Client: A tryptophan in one of the target's loops meets several binder side chains at once. The target is a DUF4375 domain-containing protein from Pseudomonadota: MTILSTSAKEDLSLYNNEFFQFSPDWEFMPEAKYLKFDNKWLVTAEFGCSCGFRHLCGGSVELGFGEPEDWFPETASTIESTRQVIALIRAIVEKGEHVDCVDGWCNDQEEAEPLDGELDINLETIENLSFRFFENYRFNFVKQ

The starting design is a 72-residue minibinder: QSVEEVLEFMGEKESERLRKNSRFDVKFIFKQRGIELSEEELDRYTQEHVEDYVRRIGPLYVHEELRRRAAQ

The two are predicted to dock like this:
């Protein structure tokens, strides 16, 4: 599941549609301790699951951002859900607000698992269509 | 590559982590709709969720394994 925090005080659930949903139901994830900003959200894609976003896992994070690969096809709805959620994140950051997120594995454990890494994501160097979440990473979105 | 083959590439620790996560996700999704699953239903939907995840990301694991073998 992807959880997000922001300095922005607006109700992000007002942007909800068929491709992504923001919800205040984030407290079940102990990885929330890695989020740095005051206003926290659960972010889901189709079927109420963050698994509907473009993401990489384990060693595959070395693939990075980019277009879909011939040997790793991704569905049109996965691509569109990710494009739209990163576009909203970009709009928030362009207003001078802060945004970070963690994509983590939900289970019945009470303690957060260690992150595999943390990255500052420079929104000026990526296109919305090339963005992917990395499992078990914290992303801090910036615009330089 | 079959689901079983991808789970073998992931290893026991990661495949068990995936199963625990899938079980939680299924419970969460149905709970949002006011539905409590029986243990049989939960096991069935959890297995379906595991298989769906593996089919989506399985090419990543196969690609990494083939690269690893070519580098030897």
């Amino acid at each position: 599941m992807t959880i997000l925090s922001t300095s922005a005080k607006e109700d992000l659930s007002l942007y909800n549609n068929e491709f992504f949903q923001f919800s205040p139901d984030w407290e079940f994830m102990p990885e929330a301790k890695y989020l740095k900003f005051d206003n926290k959200w659960l972010v889901t894609a189709e079927f109420g699951c963050s698994c509907g976003f473009r993401h990489l896992c384990g060693g595959s994070v070395e693939l990075g951002f980019g277009e879909p690969e011939d040997w790793f096809p991704e569905t049109a709805s996965t691509i569109e859900s990710t494009r739209q959620v990163i576009a909203l994140i970009r709009a928030i950051v362009e207003k001078g607000e802060h945004v970070d997120c963690v994509d983590g594995w939900c289970n019945d454990q009470e303690e957060a698992e260690p992150l595999d890494g943390e990255l500052d994501i420079n929104l000026e160097t990526i296109e919305n269509l090339s963005f992917r979440f990395f499992e078990n990473y914290r992303f801090n979105f910036v615009k330089q | 590559q079959s689901v079983e083959e991808v789970l073998e590439f992931m290893g026991e620790k990661e495949s068990e982590r995936l199963r625990k996560n899938s079980r939680f996700d299924v419970k969460f999704i149905f709970k949002q709709r006011g539905i409590e699953l029986s243990e049989e239903e939960l096991d069935r939907y959890t297995q379906e969720h595991v298989e769906d995840y593996v089919r989506r990301i399985g090419p990543l694991y196969v690609h990494e394994e083939l690269r690893r073998r070519a580098a030897q």

How do they fit together?

Consultant: That tryptophan is target W105, contacted by binder R17, L18 and N21 on helix 2 and Y53 on helix 3. Further along helix 3, the binder meets target C57, W71 and F72. All structures and binding effects here are computed predictions, not experimental findings.

Client: Call the best design so far the parent. Is R17→S with F28→L better, worse or a tie?

Consultant: Predicted worse. In the parent, binder R17 lies against target W105 and forms a salt bridge with target E113, while binder F28 nestles among target M1, F28 and L42. The variant cannot be placed reliably, so blaming the lost charge or ring is only an inference.

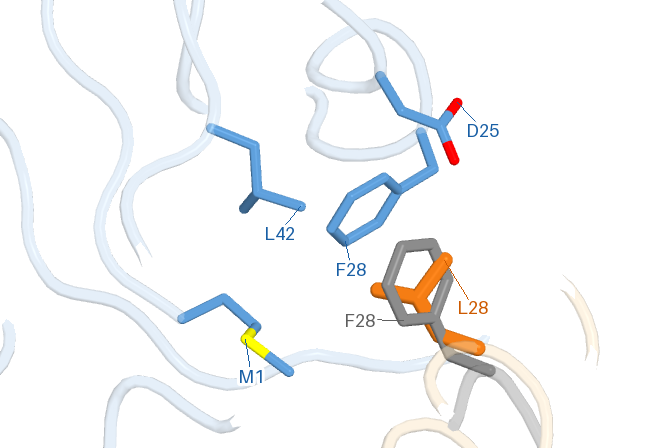
Binder F28→L, with the old side chain gray, the new one orange, and target M1, D25, F28 and L42 blue. These views use one predicted model apiece and draw its polar contacts as dashes; the text counts only contacts that most of the models share.

Client: After E14→G and N21→L, does the binder attach better?

Consultant: No, it is predicted to attach less well, and its placement is uncertain. Binder E14 only grazes target W105, but binder N21 hydrogen-bonds to the backbone of target C106. Leucine's side chain cannot do that, and glycine may also loosen helix 2.

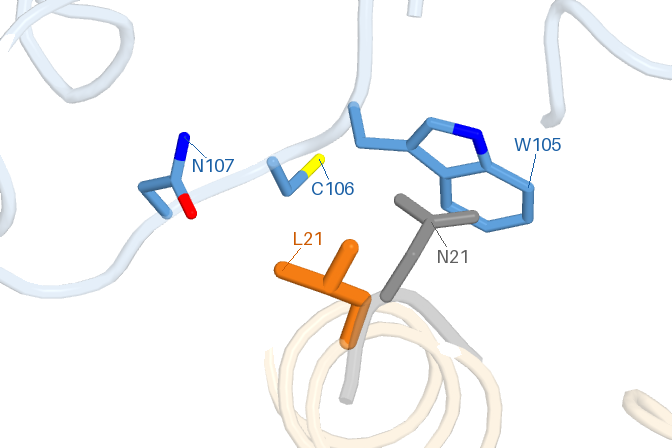
Binder N21→L beside target W105, C106 and N107.

Client: Would Y61→I with H63→F be a gain or a loss?

Consultant: Neither, by prediction, so the parent stays. On helix 3, position 61 gives up its contact with target C57, while F63 keeps target W71 and adds target L63. The two effects may cancel.

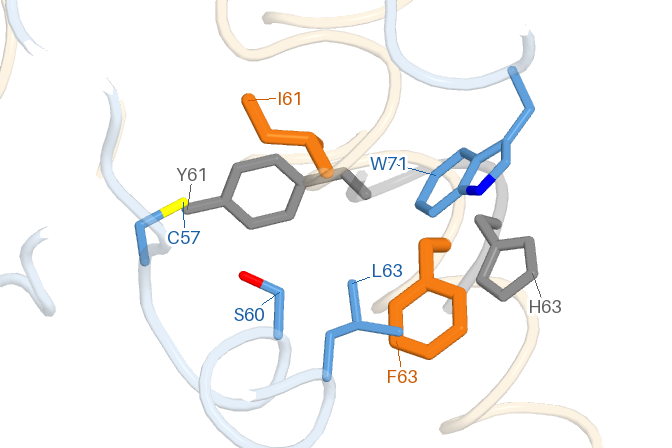
Binder Y61→I and H63→F near target C57, S60, L63 and W71.

Client: Up, down or flat: binding after Q32→R and I57→M?

Consultant: Far up in the prediction, and this becomes the parent. Binder Q32 has no stable partner, whereas R32 hydrogen-bonds to target S23 and pairs with negatively charged target D25. Its neighbor R33 gains a bond to the backbone of target F47. Where I57 meets only target C57, the longer, flexible methionine also reaches target H55 and L56. Either edit, or both, could be responsible.

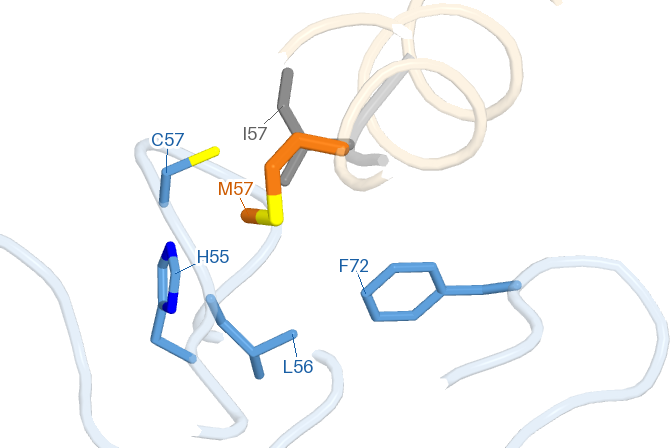
Binder I57→M beside target H55, L56, C57 and F72.

Client: How would you tag the design with N21→V and L60→N?

Consultant: Predicted far worse, with no dependable bound arrangement. In the parent, binder L60 sits among target L56, C57, S60, W71 and F72, a largely nonpolar pocket that probably suits an amide poorly. Valine also lacks the group N21 uses to bond with target C106.

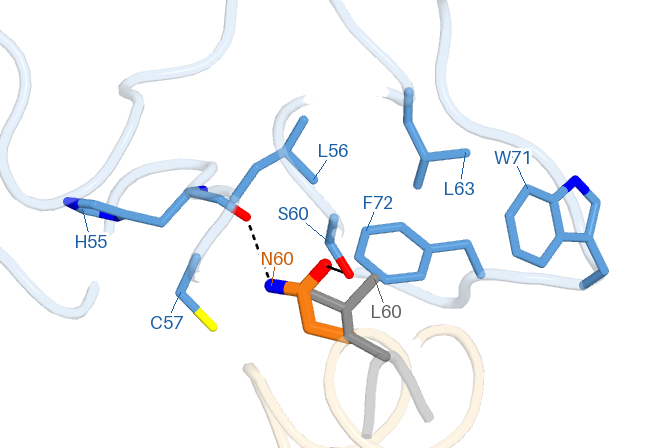
Binder L60→N among target L56, C57, S60, W71 and F72.

Client: Does it attach better with F28→M and H49→L?

Consultant: No, modelled attachment is far weaker. Binder M28 keeps target F28 but loses target M1 and L42, suggesting that this patch needs a broad ring. Position 49 loses its faint touch on target C49 and C51. Binder R32 also trades target S23 and D25 for the backbone of target G48, and binder R33 loses its hydrogen bond.

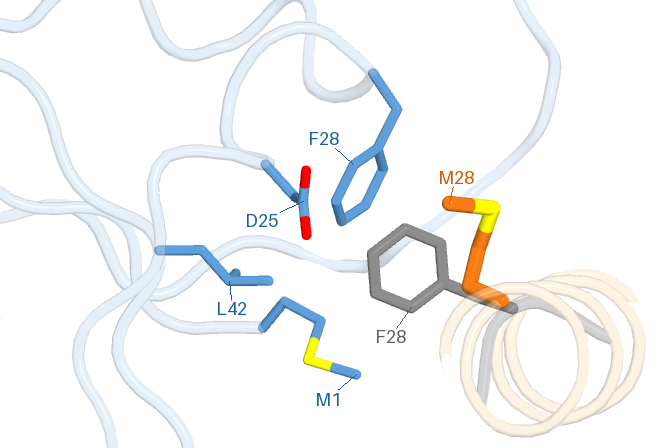
Binder F28→M near target M1, D25, F28 and L42.

Client: Is I29→V with R56→L a gain or a loss?

Consultant: A predicted loss. Binder I29 rests against target C49, while the shorter valine only brushes target G48. Binder R56 donates a hydrogen bond to the backbone of target C51, which leucine replaces with glancing contacts. The salt bridge from binder R17 disappears too.

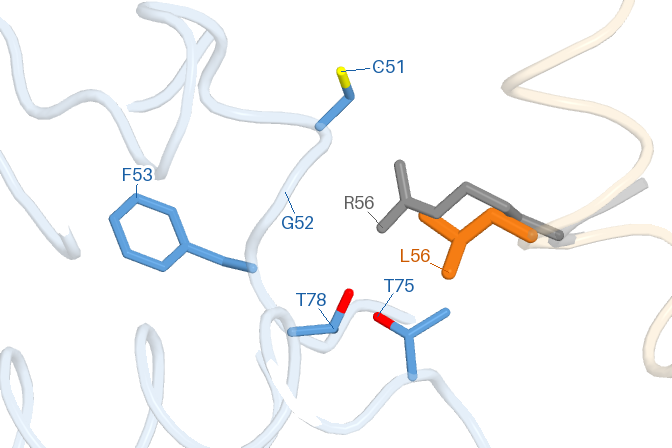
Binder R56→L near target C51, T75 and T78.

Client: Which way does binding go after H49→F and R56→W?

Consultant: Down, as modelled. Both rings find partners: binder F49 meets target C49, C51 and W105, and binder W56 meets target C51, H55 and T78. But the backbone bonds from binder positions 56 and 21 vanish, and binder F24 leaves target F28. The added bulk may displace helix 2.

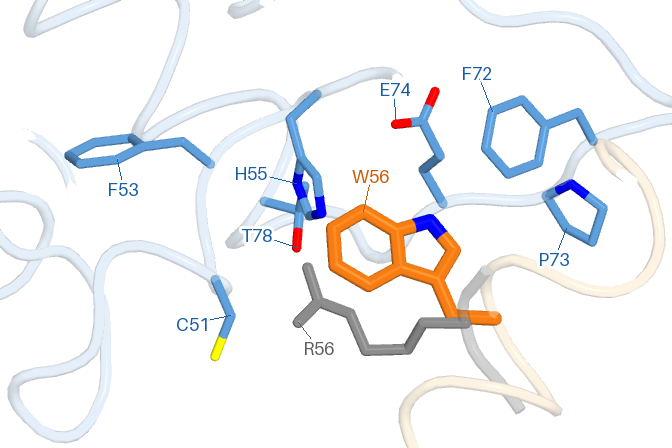
Binder R56→W beside target C51, H55 and T78.

Client: Better, worse or a tie for F24→M with R56→V?

Consultant: Far worse, by prediction. Binder F24 spans target F28, C106, N107 and D108, and methionine retains only C106. Valine at 56 cannot bond to target C51 and merely skims target F72, so both helices give up contacts.

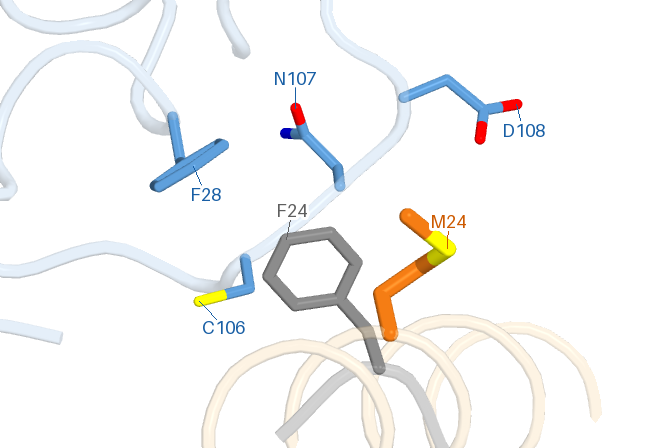
Binder F24→M beside target F28, C106, N107 and D108.

Client: With R17→K and L60→K, is attachment better than before?

Consultant: No, it is expected to be far weaker, and no trustworthy bound structure emerges. Lysine preserves the charge at 17 but lacks arginine's flat end for lying against target W105. At 60, it would put a charge into the nonpolar pocket, which is probably costly.

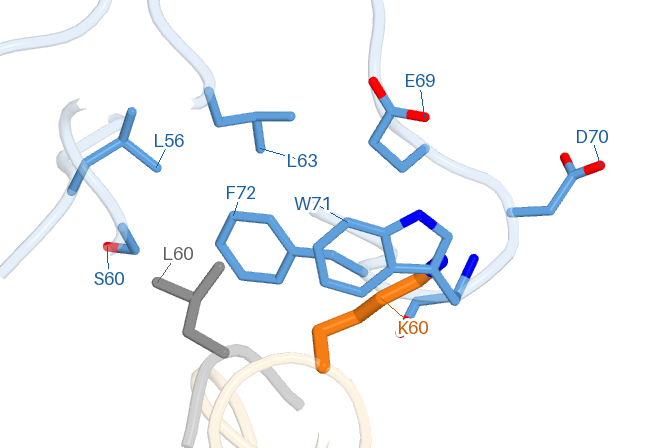
Binder L60→K, laid onto the parent's pose, near target L56, S60, W71 and F72.

Client: Would L18→Y with M57→Y bring a gain or a loss?

Consultant: A large predicted loss. In the parent, binder L18 touches target W105, and binder M57 follows target H55, L56 and C57. Stiff tyrosine rings may crowd either site, but the variant's position is too uncertain to tell.

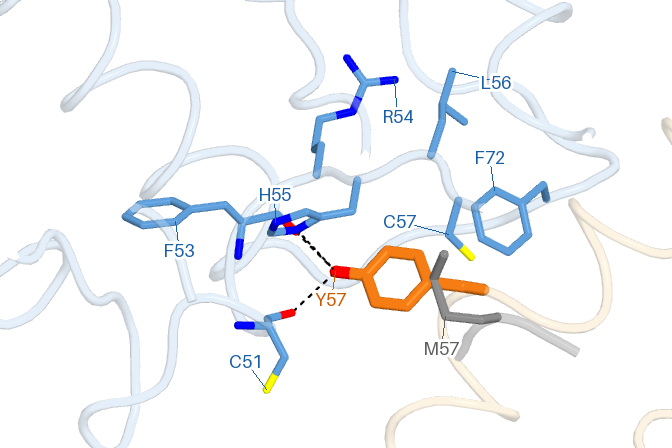
Binder M57→Y near target H55, L56, C57 and F72.

Client: Up, down or flat with N21→S and M57→H?

Consultant: Down, in the prediction. Serine preserves both the contact with target W105 and the bond to target C106. Histidine only grazes target H55, losing methionine's wider reach, and binder F28 slips off target M1. That points toward position 57 without isolating it.

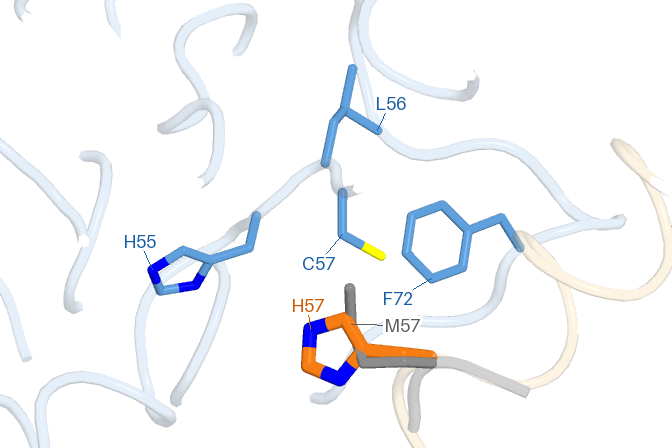
Binder M57→H beside target H55, L56, C57 and F72.

Client: What tag goes on R17→V with Y53→L?

Consultant: Predicted worse. Valine abandons both of arginine's partners, target W105 and E113. Leucine at 53 still touches target W105 and adds target C51, but binder N21 loses its backbone bond. The new nonpolar contact apparently does not make up for these losses.

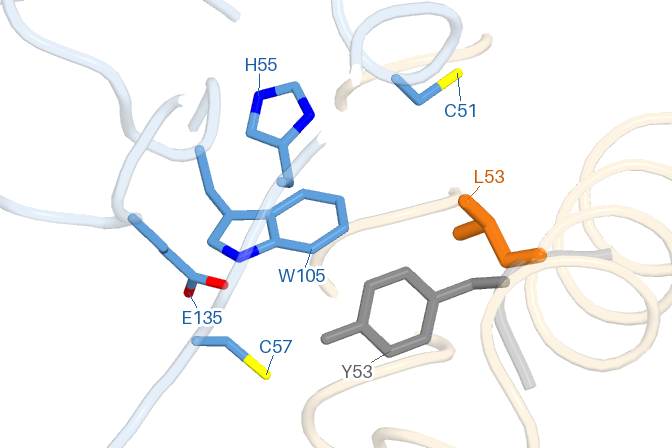
Binder Y53→L near target C51, W105 and E135.

Client: Does the design with F24→V and L60→M hold on better?

Consultant: No, its computed hold is far weaker. Binder V24 keeps target C106 and N107 but loses target F28 and D108. Of leucine's pocket partners, M60 retains only target S60 and F72, so shape may matter as well as greasiness. Binder R17 also loses its contacts, and binder N21 its hydrogen bond.

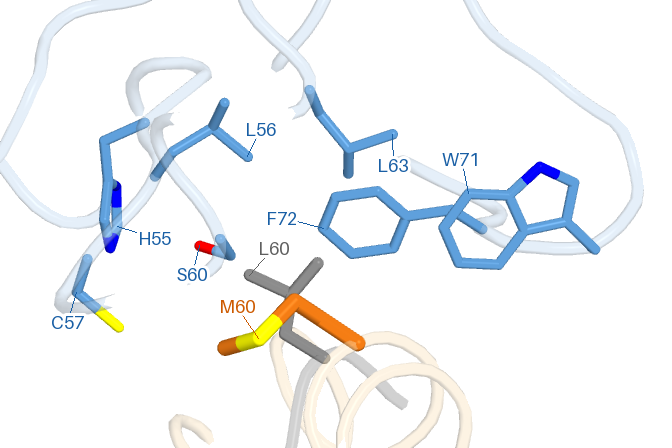
Binder L60→M among target L56, C57, S60, W71 and F72.

Client: Gain or loss for E14→A with F24→Y?

Consultant: A modelled loss. Binder E14 leans on target W105 in this parent, and alanine does not. Tyrosine keeps target C106 and D108 but leaves target F28 and N107, perhaps shifting to accommodate its hydroxyl. The backbone of target C106 now bonds to binder D25 instead of N21.

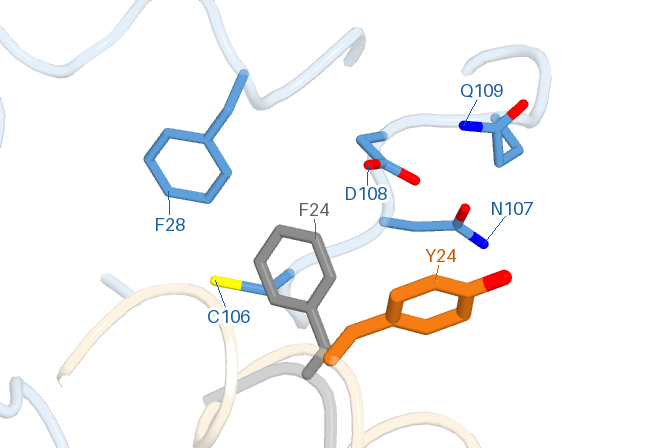
Binder F24→Y beside target F28, C106, N107 and D108.

Client: Is binding up, down or flat after H63→R and R67→K?

Consultant: Up, by prediction, and both edits are kept. Binder R63 preserves histidine's contact with target W71, adds target L63 and forms a salt bridge with target E62. Binder K67 pairs with that same glutamate, which R67 scarcely reaches. Binder E64 gains a hydrogen bond to target S60 but sits near target E62, a repulsion the two positive charges may soften.

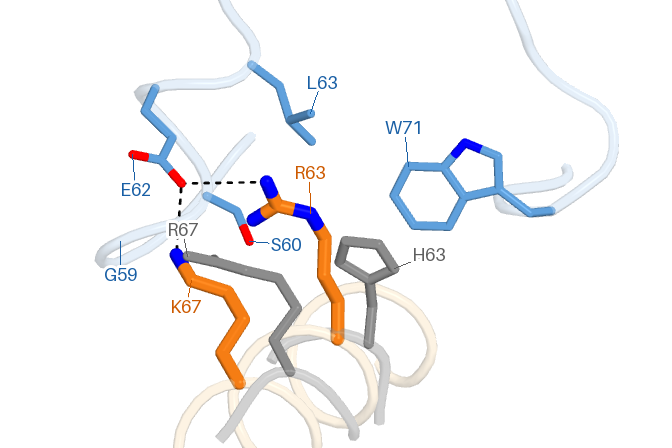
Binder H63→R and R67→K near target S60, E62, L63 and W71.

Client: Which design is best overall?

Consultant: The one carrying Q32→R, I57→M, H63→R and R67→K. It has a confidently modelled interface and is predicted to bind far better than the start: QSVEEVLEFMGEKESERLRKNSRFDVKFIFKRRGIELSEEELDRYTQEHVEDYVRRMGPLYVREELKRRAAQ

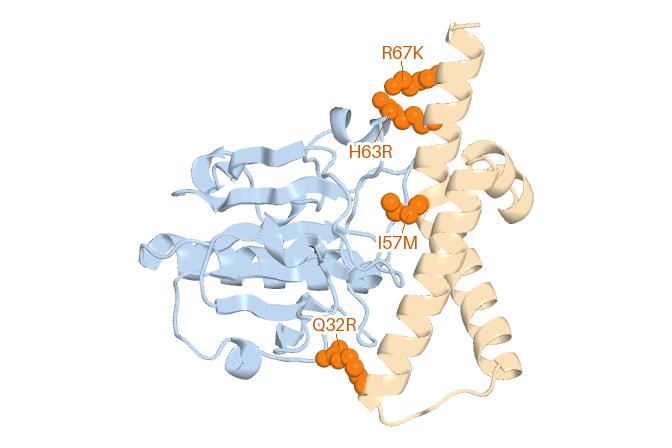
The whole final complex, with the target pale blue, the binder pale orange, and side chains that differ from the start as orange spheres.

Client: What does this target want from a binder?

Consultant: The edits come in pairs, so preferences at single positions are inferences. On helix 2, the predictions favor R17 and L18 around target W105, a small hydrogen-bonding residue at 21 for the backbone of target C106, and phenylalanines at 24 and 28 against target F28. On helix 3, they favor Y53 beside target W105, R56 for the backbone of target C51, flexible M57 along target H55 to C57, and L60 in the pocket by target W71 and F72.

They also favor positive charges facing the target's acids: binder R32 for target D25, and binder R63 and K67 for target E62. They disfavor polar residues or methionine at 60, rings at 57, replacing either phenylalanine, and trading hydrogen bonds to the target's backbone for nonpolar bulk.